A phenylalanine sits on a helix of the target, a DUF4376 domain-containing protein from Rhodospirillales, with an arginine one turn away on either side. This greasy ring among positive charges faces a 78-residue minibinder built from two helices.

Target sequence: MPTITKIAKLTSPLRQIRFEAERRITKGIFVNGSPFRCDEVSSQRVGEIVQAFADELIDEDGVRFATAAGVLMTLTSEAQARLIFDAMRHYRQACLAVSAQLQTDPPTVISDDAHWPVPESVTV

Starting binder: NNLSDEEYDKRLDKILEKFQKIFDKFYNKWGKKFGKVYKKNKDSKSPAFQKLNKKYEKAVKKLEKELVKELDKLEAKR

Backbone model:
Amino acid sequence: MPTITKIAKLTSPLRQIRFEAERRITKGIFVNGSPFRCDEVSSQRVGEIVQAFADELIDEDGVRFATAAGVLMTLTSEAQARLIFDAMRHYRQACLAVSAQLQTDPPTVISDDAHWPVPESVTV
Amino acid sequence: NNLSDEEYDKRLDKILEKFQKIFDKFYNKWGKKFGKVYKKNKDSKSPAFQKLNKKYEKAVKKLEKELVKELDKLEAKR
């Protein structure tokens, strides 16, 4: 039976694959030419904006769309917010799917771009 | 000097945690740079955006190489 130390040693590539996926998700997609993070916090924030538009809580002046890094744009419709949100979710899910696949047969070079999804570009 | 499996795992966790924070700050910093260019140019194909994209890709590749370098150093002690 493998010891916990032997298990940790055998799972190092898997841990590195999961880290690489999260790194790429955090690097994110492009929105109006700007890199935009797709981590859970960023995704939740955009989802809340989509819901606020759907609930008619945002007037014609829109909402300033910001990350921790600063203001990127003003969103003035649910359609704009949903386009960004859907692209974020699609990219995140694609990276997680690749992570799951690579974990079944880890490659020698985990960070090779050829393994991973190409980030989307959204114009709003 | 070979590390025990426990010490190797501990150091690996610290490297990954360190770089998660470094990447977070890096992406936030560059997000601000892109936002500033966006305010002046609302076209992602403008020369200003293309030039910034090239600088961004070069900078991120350098940071990725720093991570690999740290991982290689740890493996050498294994």

All structures and outcomes here are computed predictions, and none has been checked by experiment. Each step mutates the best binder so far, called the reference, and its mutations carry forward only if the variant comes out ahead.

## Step 1: R78→Y

The binder's last residue, R78, rests against target K9, pairing two positive charges. What does R78→Y do?

Prediction: Computed binding goes up sharply, and this variant becomes the reference. Y78 still packs against K9, probably keeping a useful contact without the repulsion. Nearby, binder D5 gains a hydrogen bond to the backbone of target I7, and binder Y8 meets target A8.

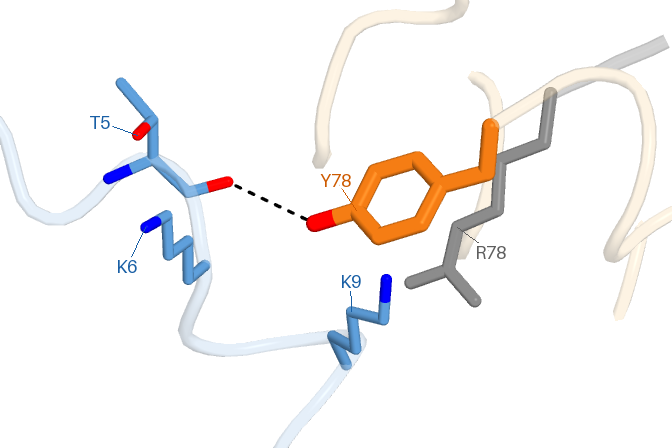
R78→Y beside target T5, K6 and K9, with the old side chain gray, the new one orange and target residues blue. Each close-up shows one of several predicted models, with close polar atoms joined by dashes; the text follows the consensus of the predictions, so the two can differ.

## Step 2: Y27→G, S44→W

Binder Y27, in the first helix, hydrogen-bonds to target R23 and lies against T26 and K27; loop residue S44 meets target N32. How do Y27→G and S44→W fare?

Prediction: The pair scores far below the reference, with no reliable placement on the target. Losing the ring, loosening the helix with glycine or crowding the loop could each be responsible.

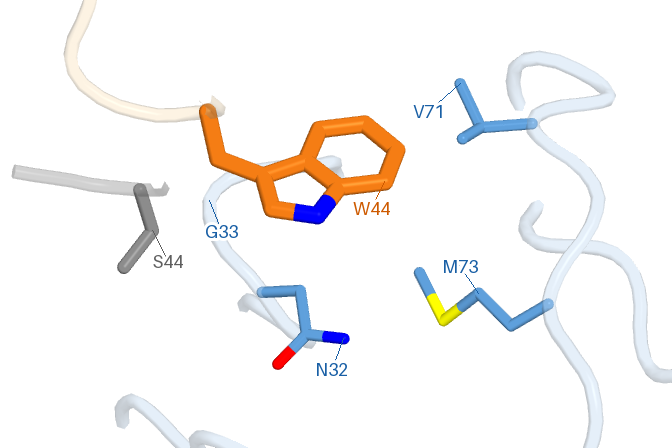
S44→W with target N32, G33, V71 and M73.

## Step 3: F34→A

In the binder's first helix, F34 covers target S34 and P35. What happens with F34→A?

Prediction: The variant falls far behind, and its docking is uncertain. This reference appears to depend on the ring's packing against the target strand.

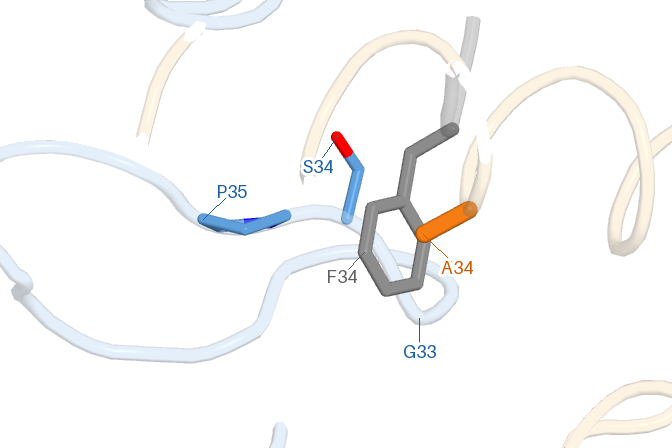
F34→A beside target G33, S34 and P35.

## Step 4: D5→E, Y38→L, E64→N

Binder D5 and Y38 hydrogen-bond to the target's I7 backbone and N32, respectively, while binder E64 forms a salt bridge with target R23. What follows from D5→E, Y38→L and E64→N?

Prediction: Computed binding drops steeply, and no dependable complex emerges. Three polar contacts are at risk together, so the cause cannot be isolated.

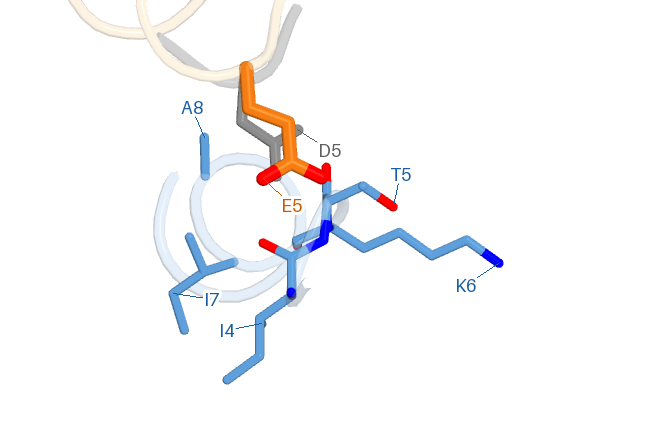
D5→E overlaid on the reference pose, near target T5, I7 and A8.

## Step 5: D24→S, Y38→F, F49→H

Binder D24 pairs with target R37, while binder Y38 and F49 lie against target N32 and G33. What is the effect of D24→S, Y38→F and F49→H?

Prediction: They are predicted to impair binding greatly. H49 gains a hydrogen bond to target S34, but S24 only grazes target R37, and F38 merely brushes target L72. The new bond probably cannot repay the lost salt bridge and tyrosine hydrogen bond.

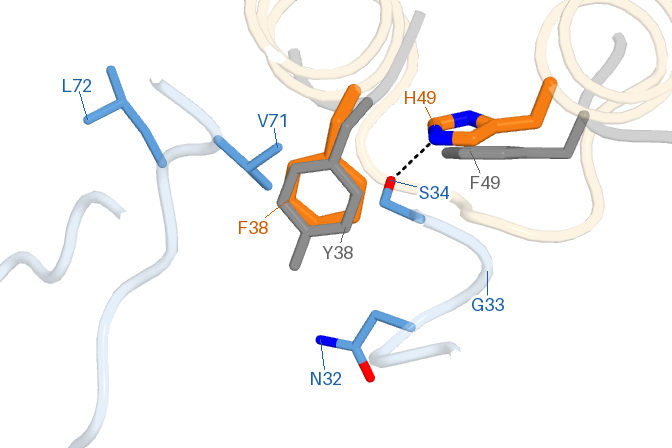
Y38→F and F49→H with target N32, G33, S34 and L72.

## Step 6: G35→A, Y56→F, Y78→R

Binder G35 skims target G70, binder Y56 leans on target K27 and P35, and binder Y78 meets target K9. Where do G35→A, Y56→F and Y78→R lead?

Prediction: The design lands far below the reference, without a trustworthy pose. Arginine may restore the repulsion with K9, though the other mutations could contribute.

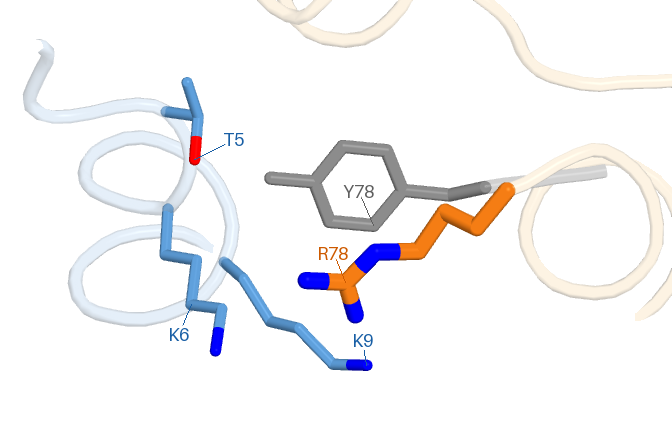
Y78→R overlaid on the reference pose, near target T5, K6 and K9.

## Step 7: L67→I, Y78→F

L67, in the binder's second helix, touches target F19, the ring between the arginines; binder Y78 touches target K9. How do L67→I and Y78→F compare?

Prediction: They come out far behind, with the binding geometry unresolved. Isoleucine branches closer to the backbone and may fit the ring poorly, or the tyrosine hydroxyl may matter.

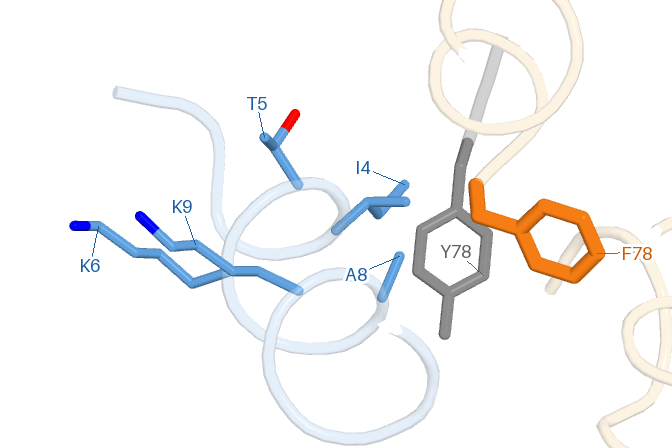
Y78→F with target K6, A8 and K9.

## Step 8: F19→N

The binder has its own F19, in the first helix, which only grazes target F19. Does F19→N make a difference?

Prediction: Computed binding goes down sharply, and the binder has no clear placement. So faint a contact does not explain the loss.

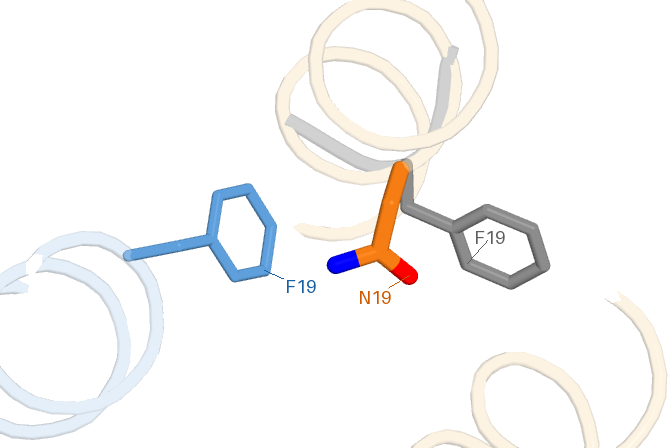
Binder F19→N overlaid on the reference pose, opposite target F19.

## Step 9: Y56→F, V60→A

On the binder's second helix, Y56 contacts target K27 and P35, and V60 lightly touches target R23 and K27. What comes of Y56→F with V60→A?

Prediction: This variant scores far below the reference and cannot be docked with confidence. Trimming both side chains may leave target K27 less well covered.

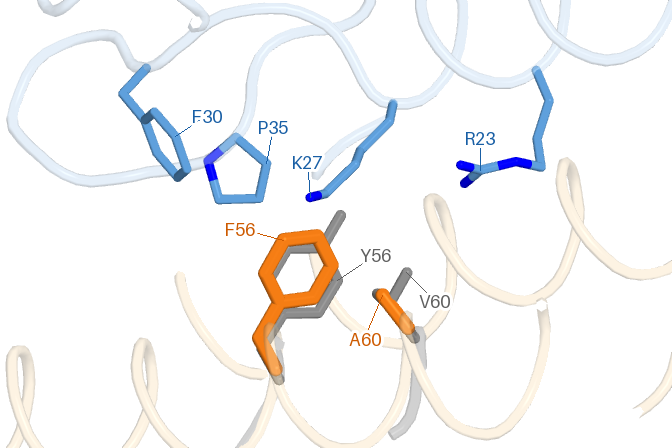
Y56→F and V60→A overlaid on the reference pose, with target R23, K27, F30 and P35.

## Step 10: Y27→S, F49→L, E64→D

Binder Y27 and E64 both engage target R23, and binder F49 rests on target G33. What do Y27→S, F49→L and E64→D change?

Prediction: A large loss of binding is predicted, leaving the pose in doubt. All three replacements are smaller, and the serine and aspartate may fall short of R23.

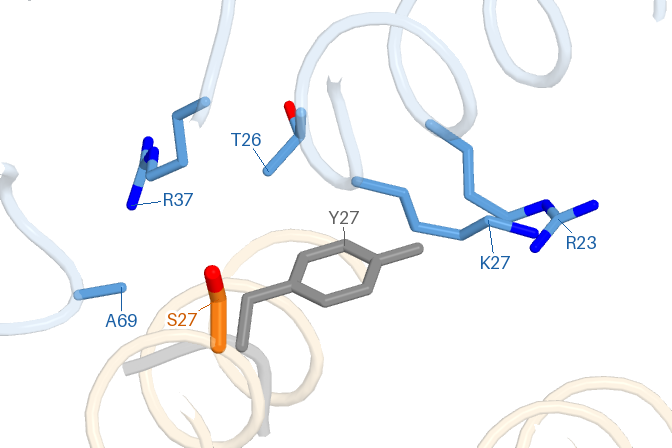
Y27→S with target R23, T26 and K27.

## Step 11: Y38→F

Binder Y38 both packs against target N32 and hydrogen-bonds to it. What happens when Y38→F removes just the hydroxyl?

Prediction: The variant ends up far behind, with no convincing complex. This single mutation suggests that the hydroxyl matters, plausibly through its bond to N32.

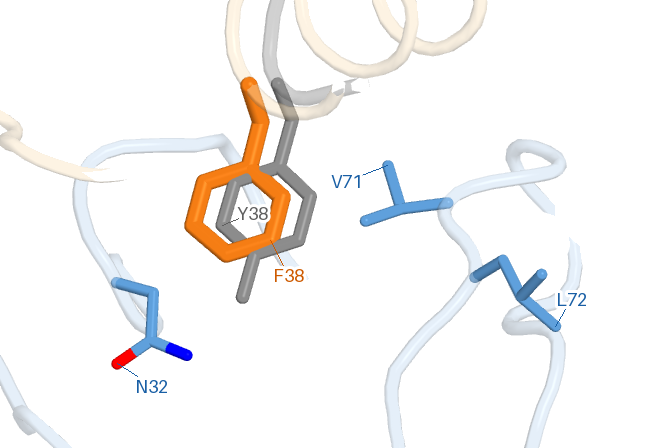
Y38→F beside target N32, V71 and L72.

## Step 12: F23→Q, D24→S, Y38→H

Binder F23 lies across target F19 and R23, while binder D24 and Y38 hold target R37 and N32. How does the design respond to F23→Q, D24→S and Y38→H?

Prediction: Computed binding falls a long way, and the new contacts are uncertain. Giving up aromatic packing, a negative charge and the tyrosine's reach could all contribute.

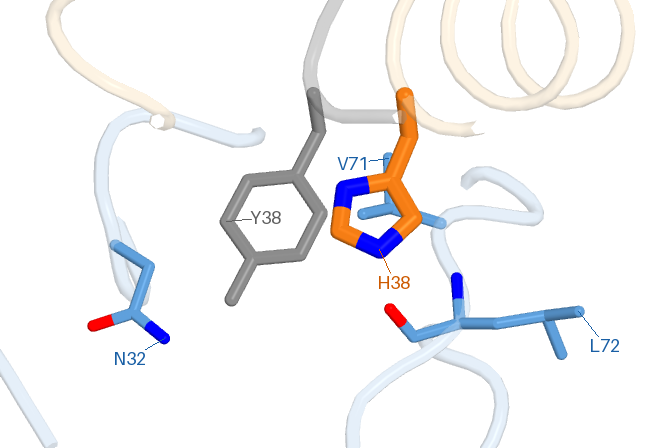
Y38→H beside target N32, V71 and L72.

## Step 13: L16→F

L16, in the binder's first helix, sits against target F19. What does L16→F bring?

Prediction: It scores far below the reference, with no settled pose. Two rings can pack well together, but this space may be too tight for a second one.

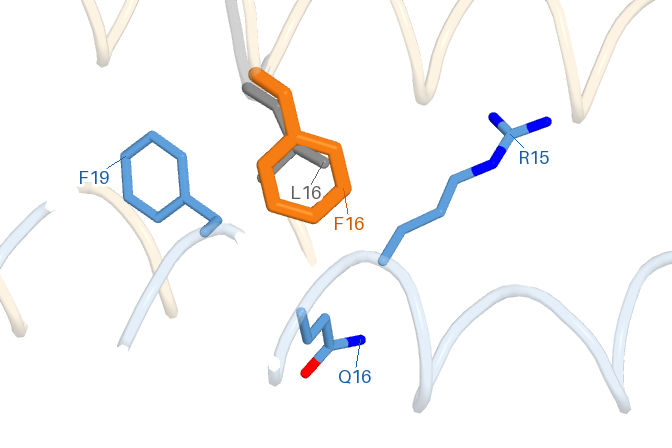
L16→F with target R15, Q16 and F19.

## Step 14: V60→F

Binder V60 hardly reaches target R23 and K27. How does the longer side chain of V60→F fare?

Prediction: It is predicted to impair binding severely, and its placement is unreliable. A rigid, nonpolar ring may be a poor match for this charged spot.

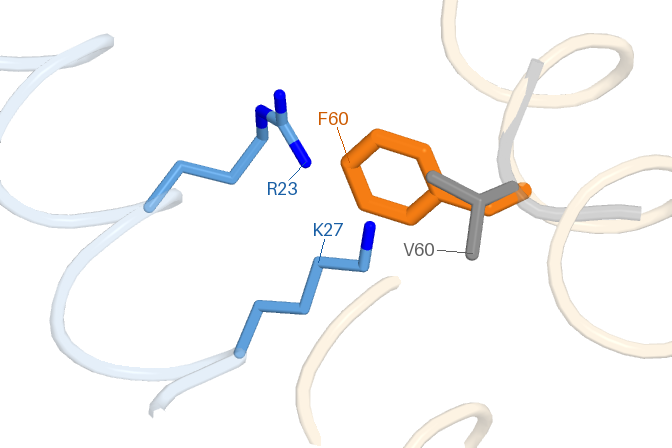
V60→F overlaid on the reference pose, near target R23 and K27.

## Step 15: E57→L

E57, in the binder's second helix, forms a salt bridge with target K27. What is the result of E57→L?

Prediction: The variant comes out far behind, with no well-defined complex. Leucine cannot pair with lysine, so K27 may need an acidic partner nearby.

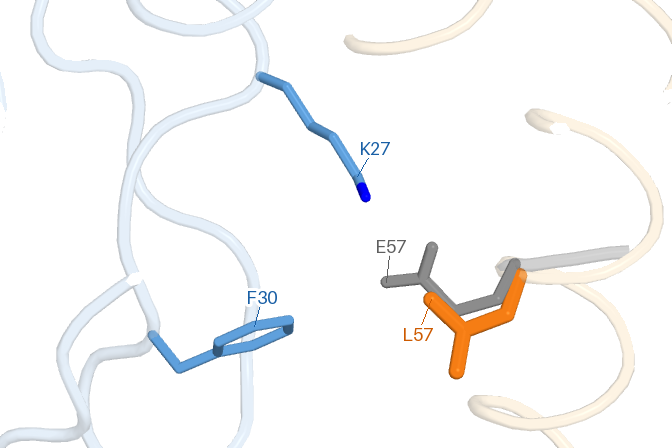
E57→L overlaid on the reference pose, near target K27 and F30.

## Step 16: K61→Y

Binder K61 pairs with target D113 but also sits near the positive target R24. Which way does K61→Y tip the balance?

Prediction: Computed binding goes far down, and the docking is ambiguous. The salt bridge may be worth more than any relief from repulsion.

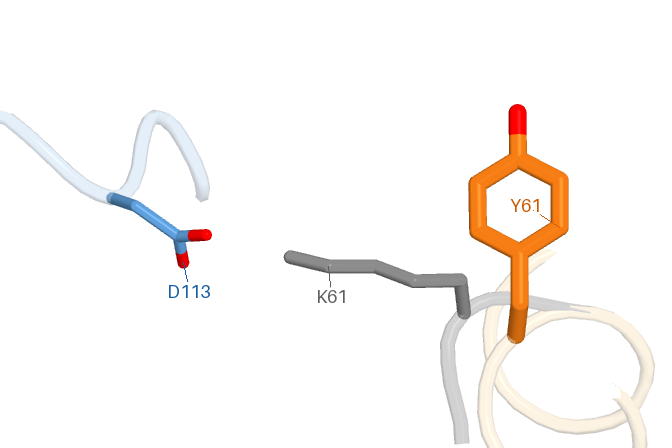
K61→Y beside target D113.

## Step 17: Q20→M, V60→E

Binder Q20 just brushes target F19, as binder V60 does target R23 and K27. What do Q20→M and V60→E do together?

Prediction: They are predicted to improve binding, and both enter the reference. M20 packs against target F19, E22 and R23. E60 forms salt bridges with target R23 and K27, while binder E57 loses its bridge to K27. A flexible hydrophobic chain by the ring and an acid between two bases both make chemical sense, but their shares cannot be separated.

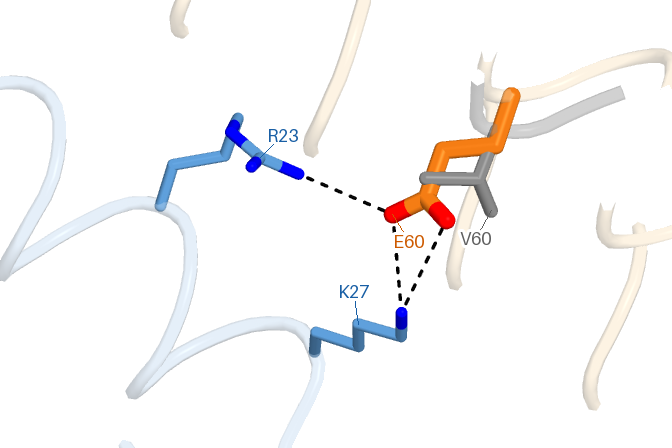
V60→E with target R23 and K27.

## Step 18: F19→N, N28→A

Binder F19 now packs against target F19, and binder N28 hydrogen-bonds to target R37. Where do F19→N and N28→A leave the design?

Prediction: It scores about level with the reference, so neither is kept. N19 still contacts the target ring, A28 scarcely reaches R37, and binder Y78 gains a hydrogen bond to the backbone of target K6. F19→N is costly in step 8; perhaps M20 and E60 now cushion it, or N28→A offsets it.

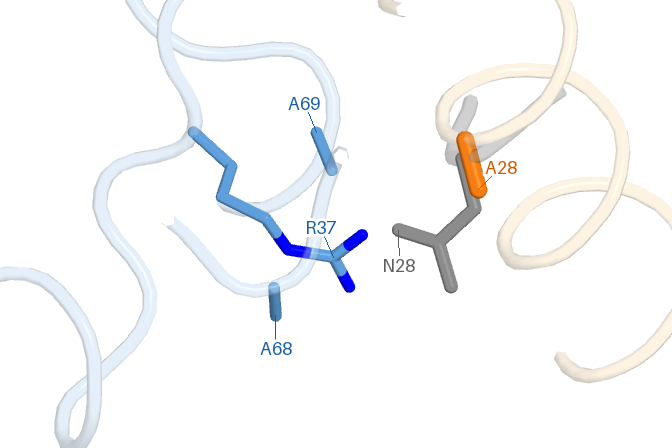
N28→A with target R37, A68 and A69.

## Step 19: F34→A, S44→L, K45→Q

Binder F34 now rests on target P35. In the binder's loop, S44 meets target G33 and K45 has no lasting target contact. What about F34→A, S44→L and K45→Q?

Prediction: The trio comes out ahead and becomes the reference. A34 packs against target S34, L44 makes only glancing contacts, and Q45 finds no steady partner. Binder D24, N28 and W30 gain packing on target T26, A69 and K27, respectively, while binder Y56 and E60 lose theirs on K27. The first helix may settle differently, which could explain why F34→A is tolerated here, unlike in step 3.

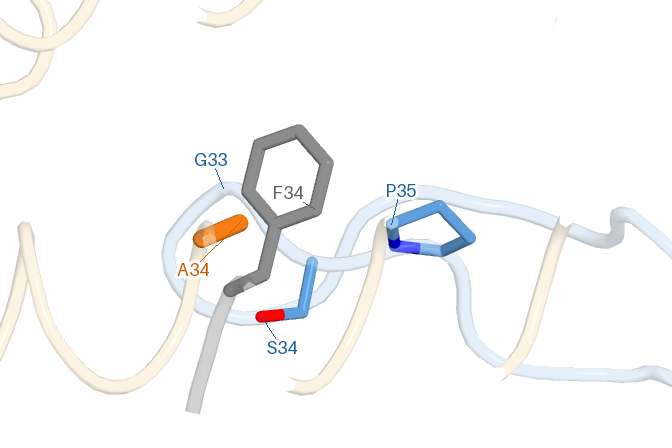
F34→A beside target G33, S34 and P35.

## What this target wants

The best design comes from step 19 and carries Q20→M, F34→A, S44→L, K45→Q, V60→E and R78→Y. It scores far above the start, with a confidently modelled interface.

Final binder: NNLSDEEYDKRLDKILEKFMKIFDKFYNKWGKKAGKVYKKNKDLQSPAFQKLNKKYEKAEKKLEKELVKELDKLEAKY

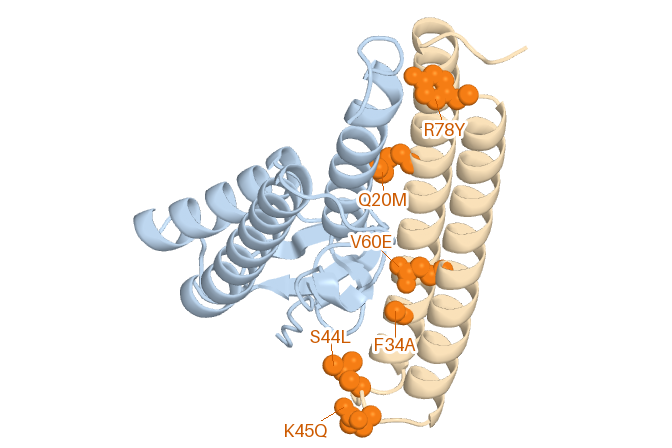
The final complex, with the target pale blue, the binder pale orange and side chains that differ from the start as orange spheres.

The predictions favor a fitted hydrophobic patch around target F19, supplied by binder L16, M20, F23 and L67. Around it they favor complementary charges: binder D13, D24 and K61 opposite target R15, R37 and D113, and binder E60 and E64 facing the target's R23 and K27 patch. Tyrosine suits binder position 27 beside target R23, position 38 beside target N32, and position 78 beside target K9, though position 27 is only varied alongside others.

They argue against a positive charge at binder position 78, phenylalanine at 16 or 60, removing the hydroxyl at 38, and leaving target K27 or D113 without a charged partner. Binder positions 19 and 34 depend on context: each loses its ring without a net predicted cost only in the company of other mutations.